Biochemist: What surface of the target does this antibody Fv cover?

Structural biologist: The target is a DUF1857-domain-containing protein from leotiomyceta, and the Fv covers a mostly helical patch, a neighbouring strand and the C-terminal tail. Every structure and effect here is predicted, with no binding measurements behind it.

Biochemist: The target sequence is: MVTFNFAYTAPINPPGASPVLTPAQVWTGLQYKVRRAEKFVPVITACEVISEELPASRADGQHVITRRATFAEGAGPKGGGTIVEVCRLYAPCRIDFGQEDGTTVGNYVSVGLAGELMMTYVFEWRVEGVVEGSERARELEGGYVKMAKMAVEGSIDTIRKIVKGEIAMD

The starting Fv, numbered sequentially along each chain, is: VH: EVQLVESGPGLVQPSQSLSITCTVSGFFLELYGIHWVRQSPGKGLEWLGVIQIFSATKYNAAFISRLSITKDNSKSQVFFKMNSLQPNDTAVYYCDRRDLSGRGIAYWGQGTLVTVSA VL: DVLMTQSPLSLPVSLGDQASISCRSSQTLLDSKGINKLEWYLQKPGQSPKLLIYKASNRAYGVPDRFSGSGSGTDFTLKISRVEAEDLGVYYCFQSLQYTLTFGGGTKLEIK

The predicted pose of the binder on its target:
């Protein structure tokens, strides 16, 4: 079993960005993505909220969403099929995703030195049947890195398009 | 428990404006689209429009010149306004929420009857 | 606009009969991911409409398995395998693919 860790950051409002996204818009967009990942990720064909537990309904005060994402055949981190995730929301800036196999993803909105908004995703993939340091392990790592970059940049791009009214909504 | 409740005027005179308030509970309004549908004896169910996240709107093409949908997320309220009512606008008006998982209109308000006098 | 045509407009049945309701759209309801954006609703007398079927064939939560949806593209069918008194009312199909969103004209299921 090999564990791969990667983090990727992109500016939310690079020079020339229009409209300029506010922290509130980004947070709303990320919460929407939890429920409608298929609007954000081309290889996801369906996203279903299985349950949502509001802070008031839990003893620990945690906002928890369990969701199922379905991937196109041959696509995604598992080559298709479905992935169930437990999503823990920490308003206004953090969402943690846990998968059944122990894989984790974090979605973070942060502020850079000059006050600029940044989006960071942090990944830990857990992969069985692969030898550490093998050619297969390096090939998987390359694919995961590409997926991570696409996820961050695609999320920013999709949120901006939604704010512009350019994406059909529910 | 998800709930939507319409509050409207009941009776409207011809050529006047209709204002209906939809008050929602059991979910965060800012994260969901709220649709408006009406039902009249002559035309059955008609979709009128939607207000989405970030207050993005789409309107039925037949109503776009006289329909305005706005909201206040902090009050969990959606505001439906339609101008220039005529007797054939007599209908039950619903506010609705779709399931974000693409499961259709899972939650309907009770509806409010609006009668436009002849 | 996408025109939604239902047939029949009225469907008289005896309790226990099978019922079948047709919905046809003027253009395909398949989205870019191969999903049919077609829903079925039942409105019982004196009630708000209630979702029965989404994505052409999936039953909504709490809907009995005697209801089934089928079809793809432009032709869709709702079947009730054994009609019960609580199934009486008006059935509507609805397309959620393209704005303006549109309902069918309705099919009234009623006792002979």
């Amino acid at each position: 079993m090999v564990t791969f860790n990667f983090a990727y950051t992109a500016p939310i409002n690079p020079p020339g960005a229009s409209p300029v996204l506010t922290p509130a818009q980004v947070w709303t967009g990320l919460q929407y993505k939890v429920r409608r990942a298929e609007k954000f990720v081309p290889v996801i064909t369906a996203c279903e909220v299985i349950s949502e537990e509001l802070p008031a309904s839990r003893a620990d005060g945690q906002h928890v969403i369990t969701r199922r994402a379905t991937f196109a055949e041959g696509a995604g981190p598992k080559g298709g099929g479905t992935i169930v995730e437990v999503c823990r929301l920490y308003a206004p800036c953090r969402i943690d995703f846990g998968q059944e196999d122990g894989t984790t993803v974090g979605n973070y909105v942060s502020v850079g030195l000059a006050g600029e908004l940044m989006m960071t995703y942090v990944f830990e993939w857990r992969v069985e049947g692969v030898v550490e340091g093998s050619e297969r392990a390096r090939e998987l790592e390359g694919g995961y890195v590409k997926m991570a970059k696409m996820a961050v940049e695609g999320s920013i791009d999709t949120i901006r398009k939604i704010v512009k009214g350019e994406i059909a909504m529910d | 428990e998800v709930q939507l409740v319409e509050s409207g005027p009941g009776l409207v005179q011809p050529s006047q404006s209709l204002s209906i308030t939809c008050t929602v509970s059991g979910f965060f309004l800012e994260l969901y689209g709220i649709h408006w549908v009406r039902q009249s004896p002559g035309k059955g169910l008609e979709w009128l429009g939607v207000i989405q996240i970030f207050s993005a709107t789409k309107y039925n093409a037949a109503f776009i010149s006289r329909l305005s949908i706005t909201k206040d997320n902090s009050k969990s309220q959606v505001f439906f306004k339609m101008n220039s009512l005529q007797p054939n606008d007599t209908a039950v008006y619903y506010c609705d929420r779709r399931d974000l998982s693409g499961r259709g209109i899972a939650y309907w308000g009770q509806g409010t009857l609006v009668t436009v006098s002849a | 606009d996408v025109l939604m045509t239902q047939s029949p407009l009225s469907l008289p049945v005896s309790l226990g009969d099978q019922a079948s309701i047709s919905c046809r759209s003027s253009q395909t309801l398949l989205d870019s991911k191969g999903i049919n954006k077609l829903e079925w609703y039942l409105q019982k007398p004196g009630q708000s409409p209630k979702l029965l079927i989404y994505k052409a064939s999936n039953r909504a939560y709490g809907v009995p398995d005697r209801f089934s949806g089928s079809g793809s593209g432009t032709d869709f069918t709702l079947k009730i395998s054994r009609v019960e008194a609580e199934d009486l009312g008006v059935y509507y199909c609805f397309q959620s693919l393209q704005y303006t969103l549109t309902f069918g004209g309705g099919t009234k299921l009623e006792i002979k």

Step one mutates heavy-chain leucine 31 to isoleucine and threonine 57 to lysine. What happens?

Structural biologist: The leucine rests against target Thr28 and Gln31; the threonine has no stable contact. Predicted binding is stronger, so this becomes the reference. The isoleucine meets target Gln31, Tyr32 and Arg35, while the lysine stays free. The shifted packing may help, but neither mutation is tested alone.

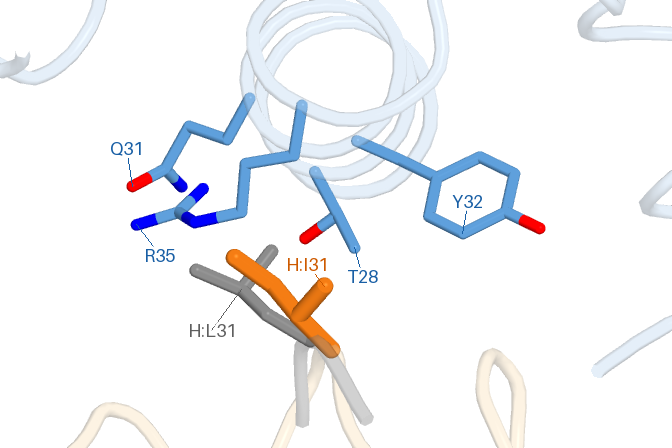
Heavy-chain leucine 31 to isoleucine near target Thr28, Gln31, Tyr32 and Arg35, with the old side chain gray, the new orange and the target blue. In every panel, a dashed line is a polar contact in that particular model; the discussion ignores those that don't recur across predictions.

Biochemist: What about heavy-chain isoleucine 31 to histidine, phenylalanine 54 to asparagine and arginine 103 to serine?

Structural biologist: Besides the isoleucine's packing, the phenylalanine covers target Gln25, Thr28, Ile162 and Val163, and the arginine grazes Glu48. The variant is predicted to bind far worse. No reliable pose emerges; making two hydrophobic contacts polar is a plausible cause.

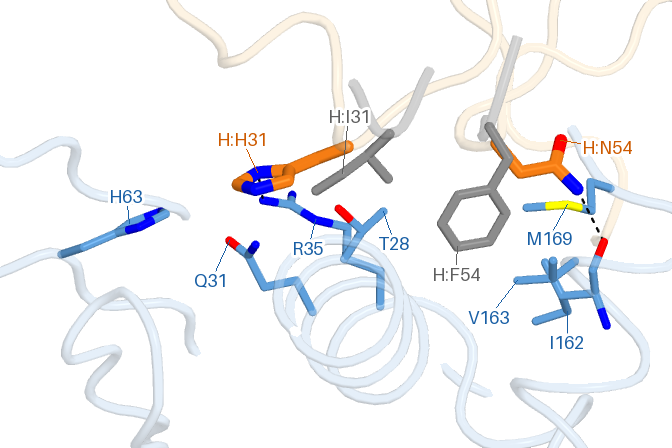
Heavy-chain isoleucine 31 to histidine and phenylalanine 54 to asparagine, with target Thr28, Gln31, Ile162 and Val163.

Biochemist: And heavy-chain glutamate 30 to methionine, tyrosine 32 to glutamate and isoleucine 53 to valine?

Structural biologist: The glutamate brushes target Thr28, the tyrosine brushes Arg35 and Glu52, and the isoleucine packs against Thr28, Tyr32 and Met169. Predicted binding is much weaker. The pose is uncertain, so I can only suspect the lost ring and shortened hydrophobic side chain.

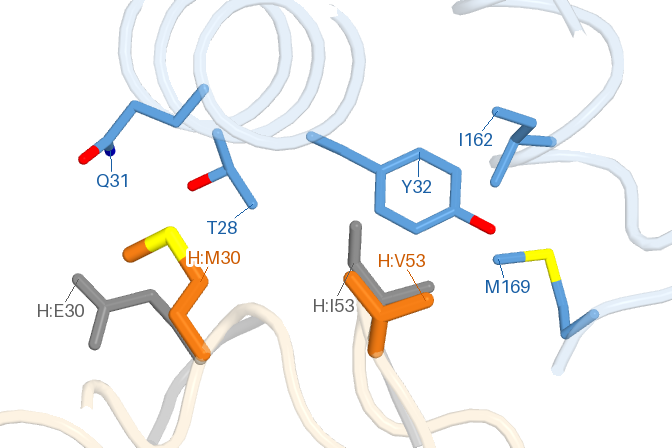
Heavy-chain isoleucine 53 to valine and glutamate 30 to methionine, overlaid on the earlier pose, with target Thr28, Tyr32 and Met169.

Biochemist: How do heavy-chain isoleucine 31 to aspartate and serine 101 to glutamate fare?

Structural biologist: The isoleucine lies on target Gln31, Tyr32 and Arg35; the serine skims Arg36, Glu38 and Cys47. This pair is predicted to bind far worse, without a trustworthy pose. Despite the nearby arginines, burying carboxylates here may cost too much desolvation.

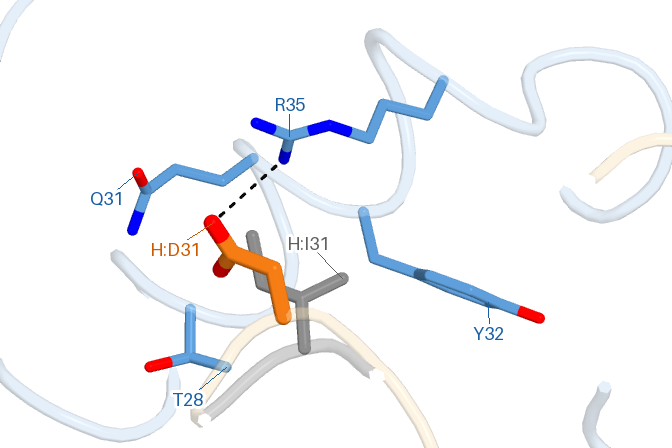
Heavy-chain isoleucine 31 to aspartate, with target Gln31, Tyr32 and Arg35.

Biochemist: Next, heavy-chain tyrosine 32 to asparagine, aspartate 99 to histidine and leucine 100 to asparagine?

Structural biologist: The tyrosine lightly touches target Arg35 and Glu52, the aspartate nothing steadily, and the leucine packs against Arg35, Arg36 and Asp170. Predicted binding is far weaker. Of the new residues, only heavy-chain Asn100 holds a contact, with target Arg36, and heavy-chain Ile31 loses target Gln31 and Tyr32. Reduced packing probably outweighs a new hydrogen bond to target Glu38.

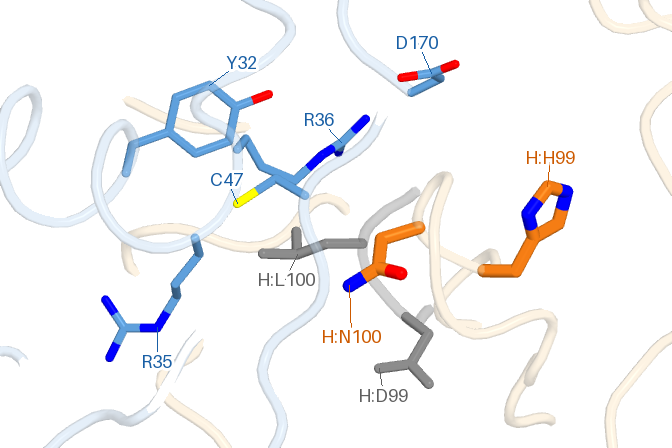
Heavy-chain leucine 100 to asparagine and aspartate 99 to histidine, with target Arg35, Arg36 and Asp170.

Biochemist: What comes of heavy-chain phenylalanine 28 to proline and alanine 56 to valine?

Structural biologist: The phenylalanine lies on target Leu54 and His63; the alanine has no lasting partner. This design is predicted to bind better and becomes the reference. The proline grazes target Arg35, the valine packs on Gly165, and hydrogen bonds appear to the Cys47 and Asp170 backbones. Proline may stiffen its loop, while valine reaches surface that alanine cannot.

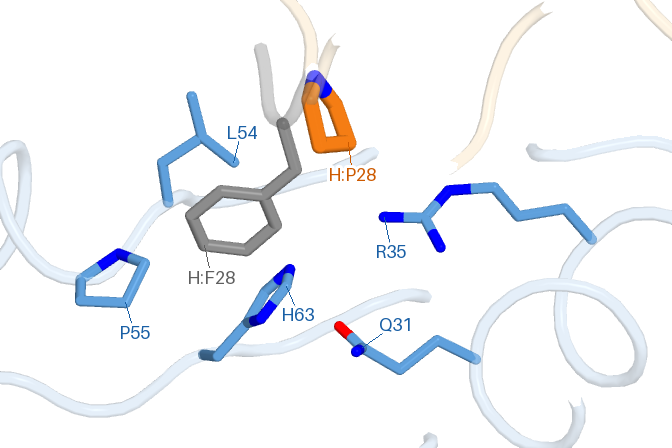
Heavy-chain phenylalanine 28 to proline, with target Arg35, Leu54 and His63.

Biochemist: Now heavy-chain isoleucine 31 to leucine and phenylalanine 54 to tyrosine, with light-chain lysine 33 to tyrosine and tyrosine 99 to valine?

Structural biologist: The isoleucine contacts target Thr28, Gln31, Tyr32 and Arg35, and the phenylalanine covers Gln25, Thr28, Ile162 and Val163. The lysine hydrogen-bonds to target Glu38's backbone; the tyrosine hardly reaches Met169. Predicted binding is stronger, and all four carry forward. Heavy-chain Tyr54 keeps the ring's packing and adds hydrogen bonds to the target Gln25 and Gly29 backbones. Light-chain Val99 packs on target Met169. Those gains probably help, although heavy-chain Leu31 drops target Thr28 and light-chain Tyr33 has no steady contact.

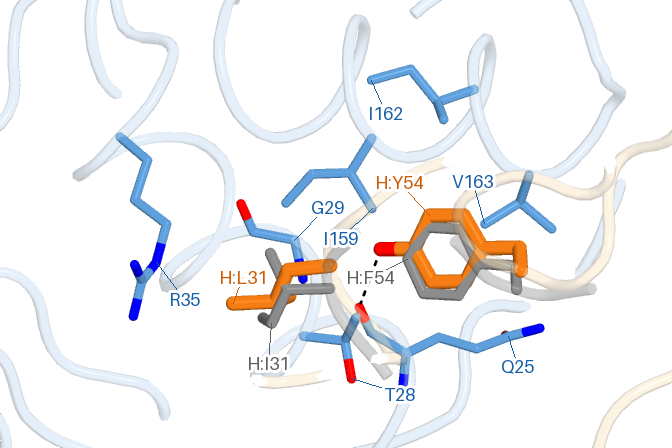
Heavy-chain phenylalanine 54 to tyrosine and isoleucine 31 to leucine, with target Gln25, Gly29, Arg35 and Ile162.

Biochemist: What about heavy-chain proline 28 to phenylalanine, tyrosine 54 to phenylalanine and valine 56 to alanine, plus light-chain valine 99 to tyrosine?

Structural biologist: In order, these engage target Arg35, the patch around Gln25, Gly165 and Met169. With these reversions, predicted binding is much weaker. Heavy-chain Phe28 returns to target Leu54, the hydroxyl's hydrogen bonds vanish, and packing on target Gly165 and from light-chain position 99 fades. That supports the four reference residues as a group.

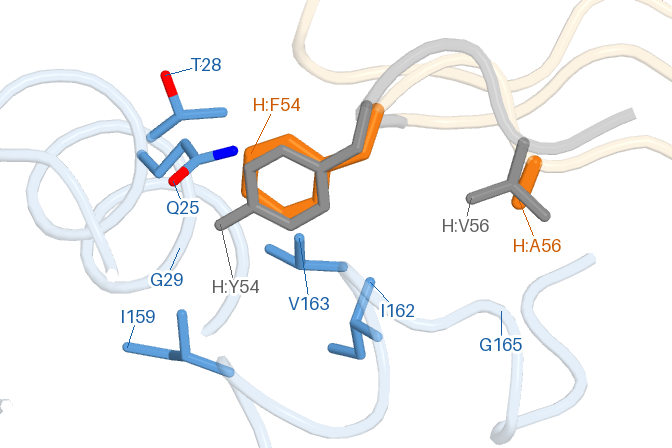
Heavy-chain tyrosine 54 to phenylalanine and valine 56 to alanine, with target Gln25, Gly29 and Gly165.

Biochemist: And heavy-chain glycine 33 to serine, serine 55 to asparagine and isoleucine 105 to valine?

Structural biologist: Only the glycine touches the target, faintly, at Asp170. The variant is predicted to bind better and takes over as the reference. None of the new residues makes steady contact, so any effect is presumably indirect. Heavy-chain Ser101 gains packing on target Arg36 and a backbone-to-backbone hydrogen bond with Cys47, though some packing elsewhere is lost.

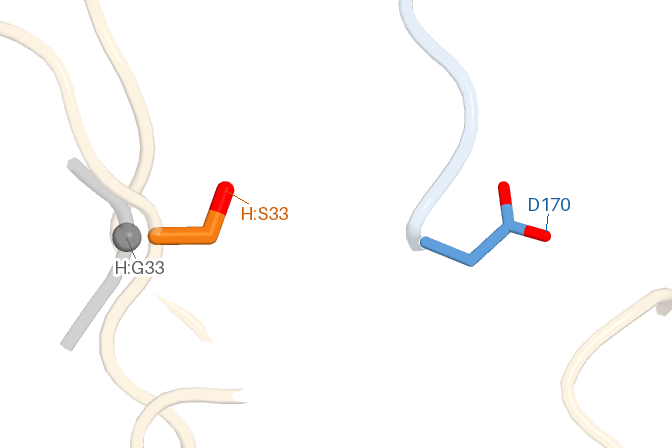
Heavy-chain glycine 33 to serine, with target Asp170.

Biochemist: How about heavy-chain isoleucine 53 to asparagine and arginine 103 to lysine, with light-chain serine 96 to histidine?

Structural biologist: The isoleucine packs against target Thr28 and Tyr32, the arginine forms a salt bridge with Glu48, and the serine skims Met169 and Asp170. Predicted binding is far weaker. The asparagine contacts target Tyr32 and Ile162 and hydrogen-bonds to Met169's backbone, but the lysine and histidine find no partner. Neighbouring heavy-chain residues lose packing on target Thr28, Gln31 and Arg35, which may matter more.

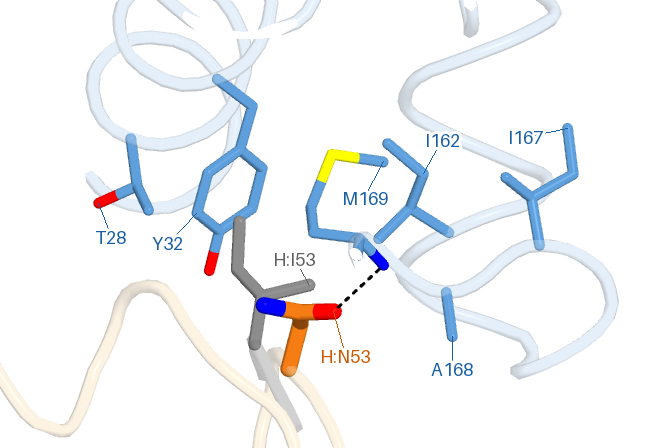
Heavy-chain isoleucine 53 to asparagine, with target Thr28, Tyr32, Ile162 and Met169.

Biochemist: Then heavy-chain isoleucine 53 to valine, tyrosine 54 to isoleucine, serine 101 to asparagine and arginine 103 to tyrosine?

Structural biologist: The first two share target Thr28, with the tyrosine bonding to the Gln25 and Gly29 backbones; the serine holds Arg36 and Cys47, the arginine Glu48. This combination is predicted to bind much worse. The valine loses target Thr28, and the isoleucine packs without hydrogen bonds. The asparagine keeps only part of the bonding to target Cys47, and the salt bridge disappears. These losses probably add up.

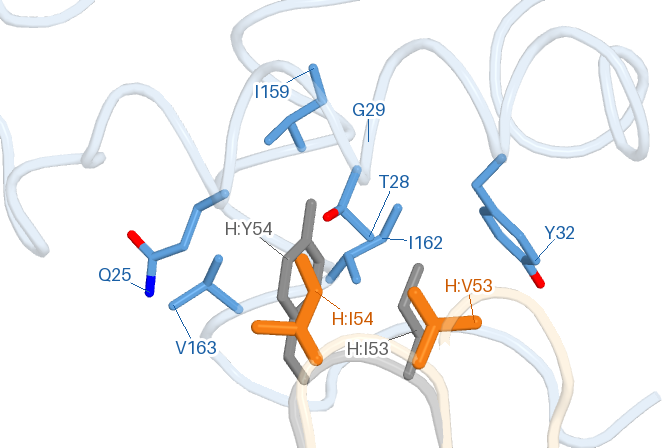
Heavy-chain tyrosine 54 to isoleucine and isoleucine 53 to valine, with target Gln25, Thr28, Gly29 and Tyr32.

Biochemist: What of heavy-chain histidine 35 to tyrosine, valine 56 to leucine and lysine 58 to isoleucine?

Structural biologist: The histidine and lysine hydrogen-bond to the target Met169 and Ile167 backbones, respectively, and the valine sits on Gly165. Predicted binding is far weaker. The leucine still covers target Gly165 and the isoleucine packs on Met169, but the tyrosine makes only glancing contact. Both hydrogen bonds go, suggesting the tail needs polar partners too.

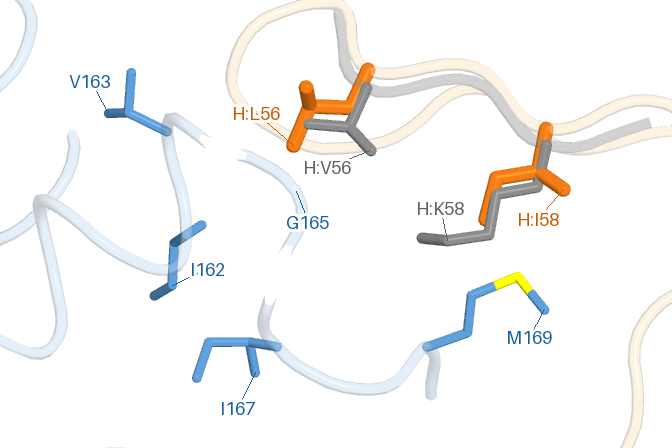
Heavy-chain valine 56 to leucine and lysine 58 to isoleucine, with target Gly165, Ile167 and Met169.

Biochemist: And heavy-chain arginine 103 to serine with light-chain lysine 37 to glutamine?

Structural biologist: Each forms a salt bridge, to target Glu48 and Asp170 respectively. Predicted binding is essentially unchanged, and the reference stays. The serine hydrogen-bonds to target Glu48, and while the glutamine scarcely reaches Asp170, light-chain Lys55 takes over that bridge. These replacements may compensate.

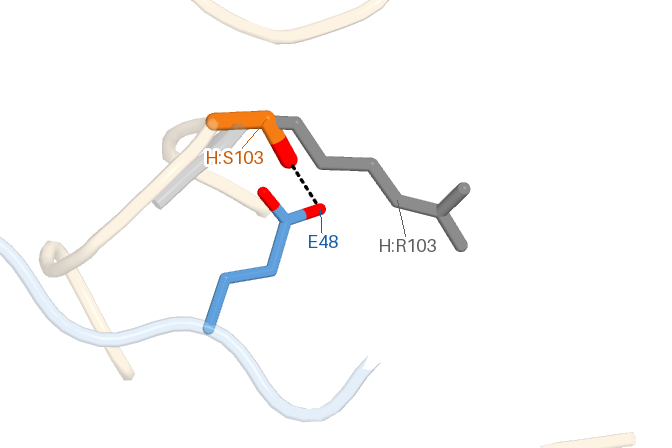
Heavy-chain arginine 103 to serine, with target Glu48.

Biochemist: What about heavy-chain tyrosine 32 to glutamine with light-chain leucine 97 to phenylalanine?

Structural biologist: The tyrosine packs against and hydrogen-bonds to target Arg35; the leucine grazes Met169. The pair is predicted to bind worse. The glutamine has no stable contact and the phenylalanine remains marginal, so losing the ring beside the arginine is the likelier cause.

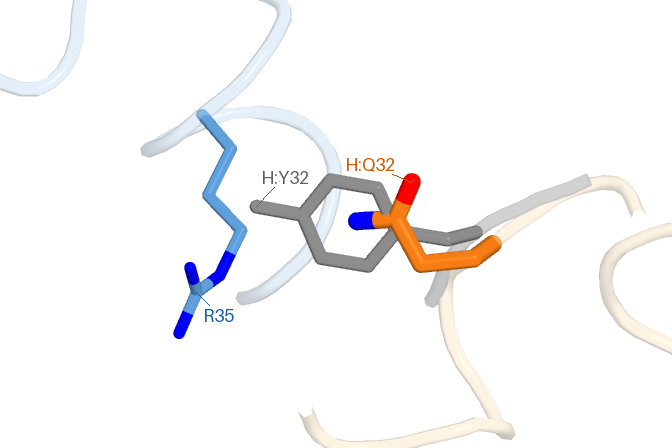
Heavy-chain tyrosine 32 to glutamine, with target Arg35.

Biochemist: Which design is best overall?

Structural biologist: The reference from step nine, which builds on steps one, six and seven. It has a confidently modelled interface and is predicted to bind far better than the start.

Its sequence is: VH: EVQLVESGPGLVQPSQSLSITCTVSGFPLELYSIHWVRQSPGKGLEWLGVIQIYNVKKYNAAFISRLSITKDNSKSQVFFKMNSLQPNDTAVYYCDRRDLSGRGVAYWGQGTLVTVSA VL: DVLMTQSPLSLPVSLGDQASISCRSSQTLLDSYGINKLEWYLQKPGQSPKLLIYKASNRAYGVPDRFSGSGSGTDFTLKISRVEAEDLGVYYCFQSLQVTLTFGGGTKLEIK

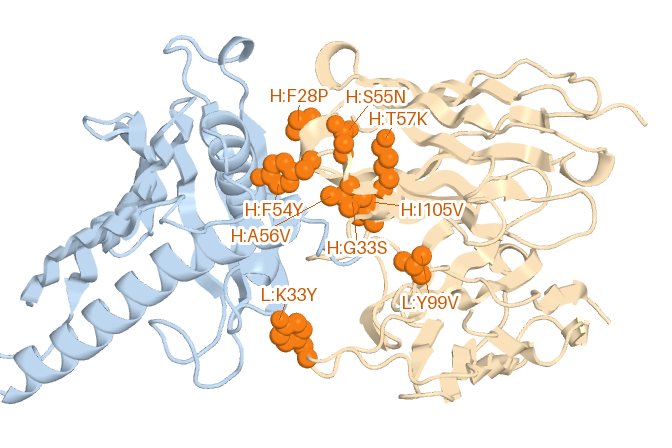
The final complex, target pale blue and binder pale orange, with side chains that differ from the start as orange spheres.

Biochemist: So what does this target want?

Structural biologist: Bearing in mind that mutations always come in groups, the predictions favor hydrophobic packing combined with hydrogen bonds to the target backbone. On the target helices, that means heavy-chain Tyr54 spanning Gln25 to Val163, with Ile53 beside it, leucine or isoleucine at heavy-chain 31, and heavy-chain Pro28 and Tyr32 against target Arg35. The tail suits compact valines at heavy-chain 56 and light-chain 99, with heavy-chain His35 and Lys58 bonding to its backbone. Heavy-chain Ser101 holds the target strand at Cys47, while the salt bridges to Glu48 and Asp170 look replaceable if other polar contacts remain. The predictions argue against polar residues at heavy-chain 31, shrinking heavy-chain Ile53, removing the rings at heavy-chain 32 and 54, and giving up hydrogen bonds to the tail for extra bulk.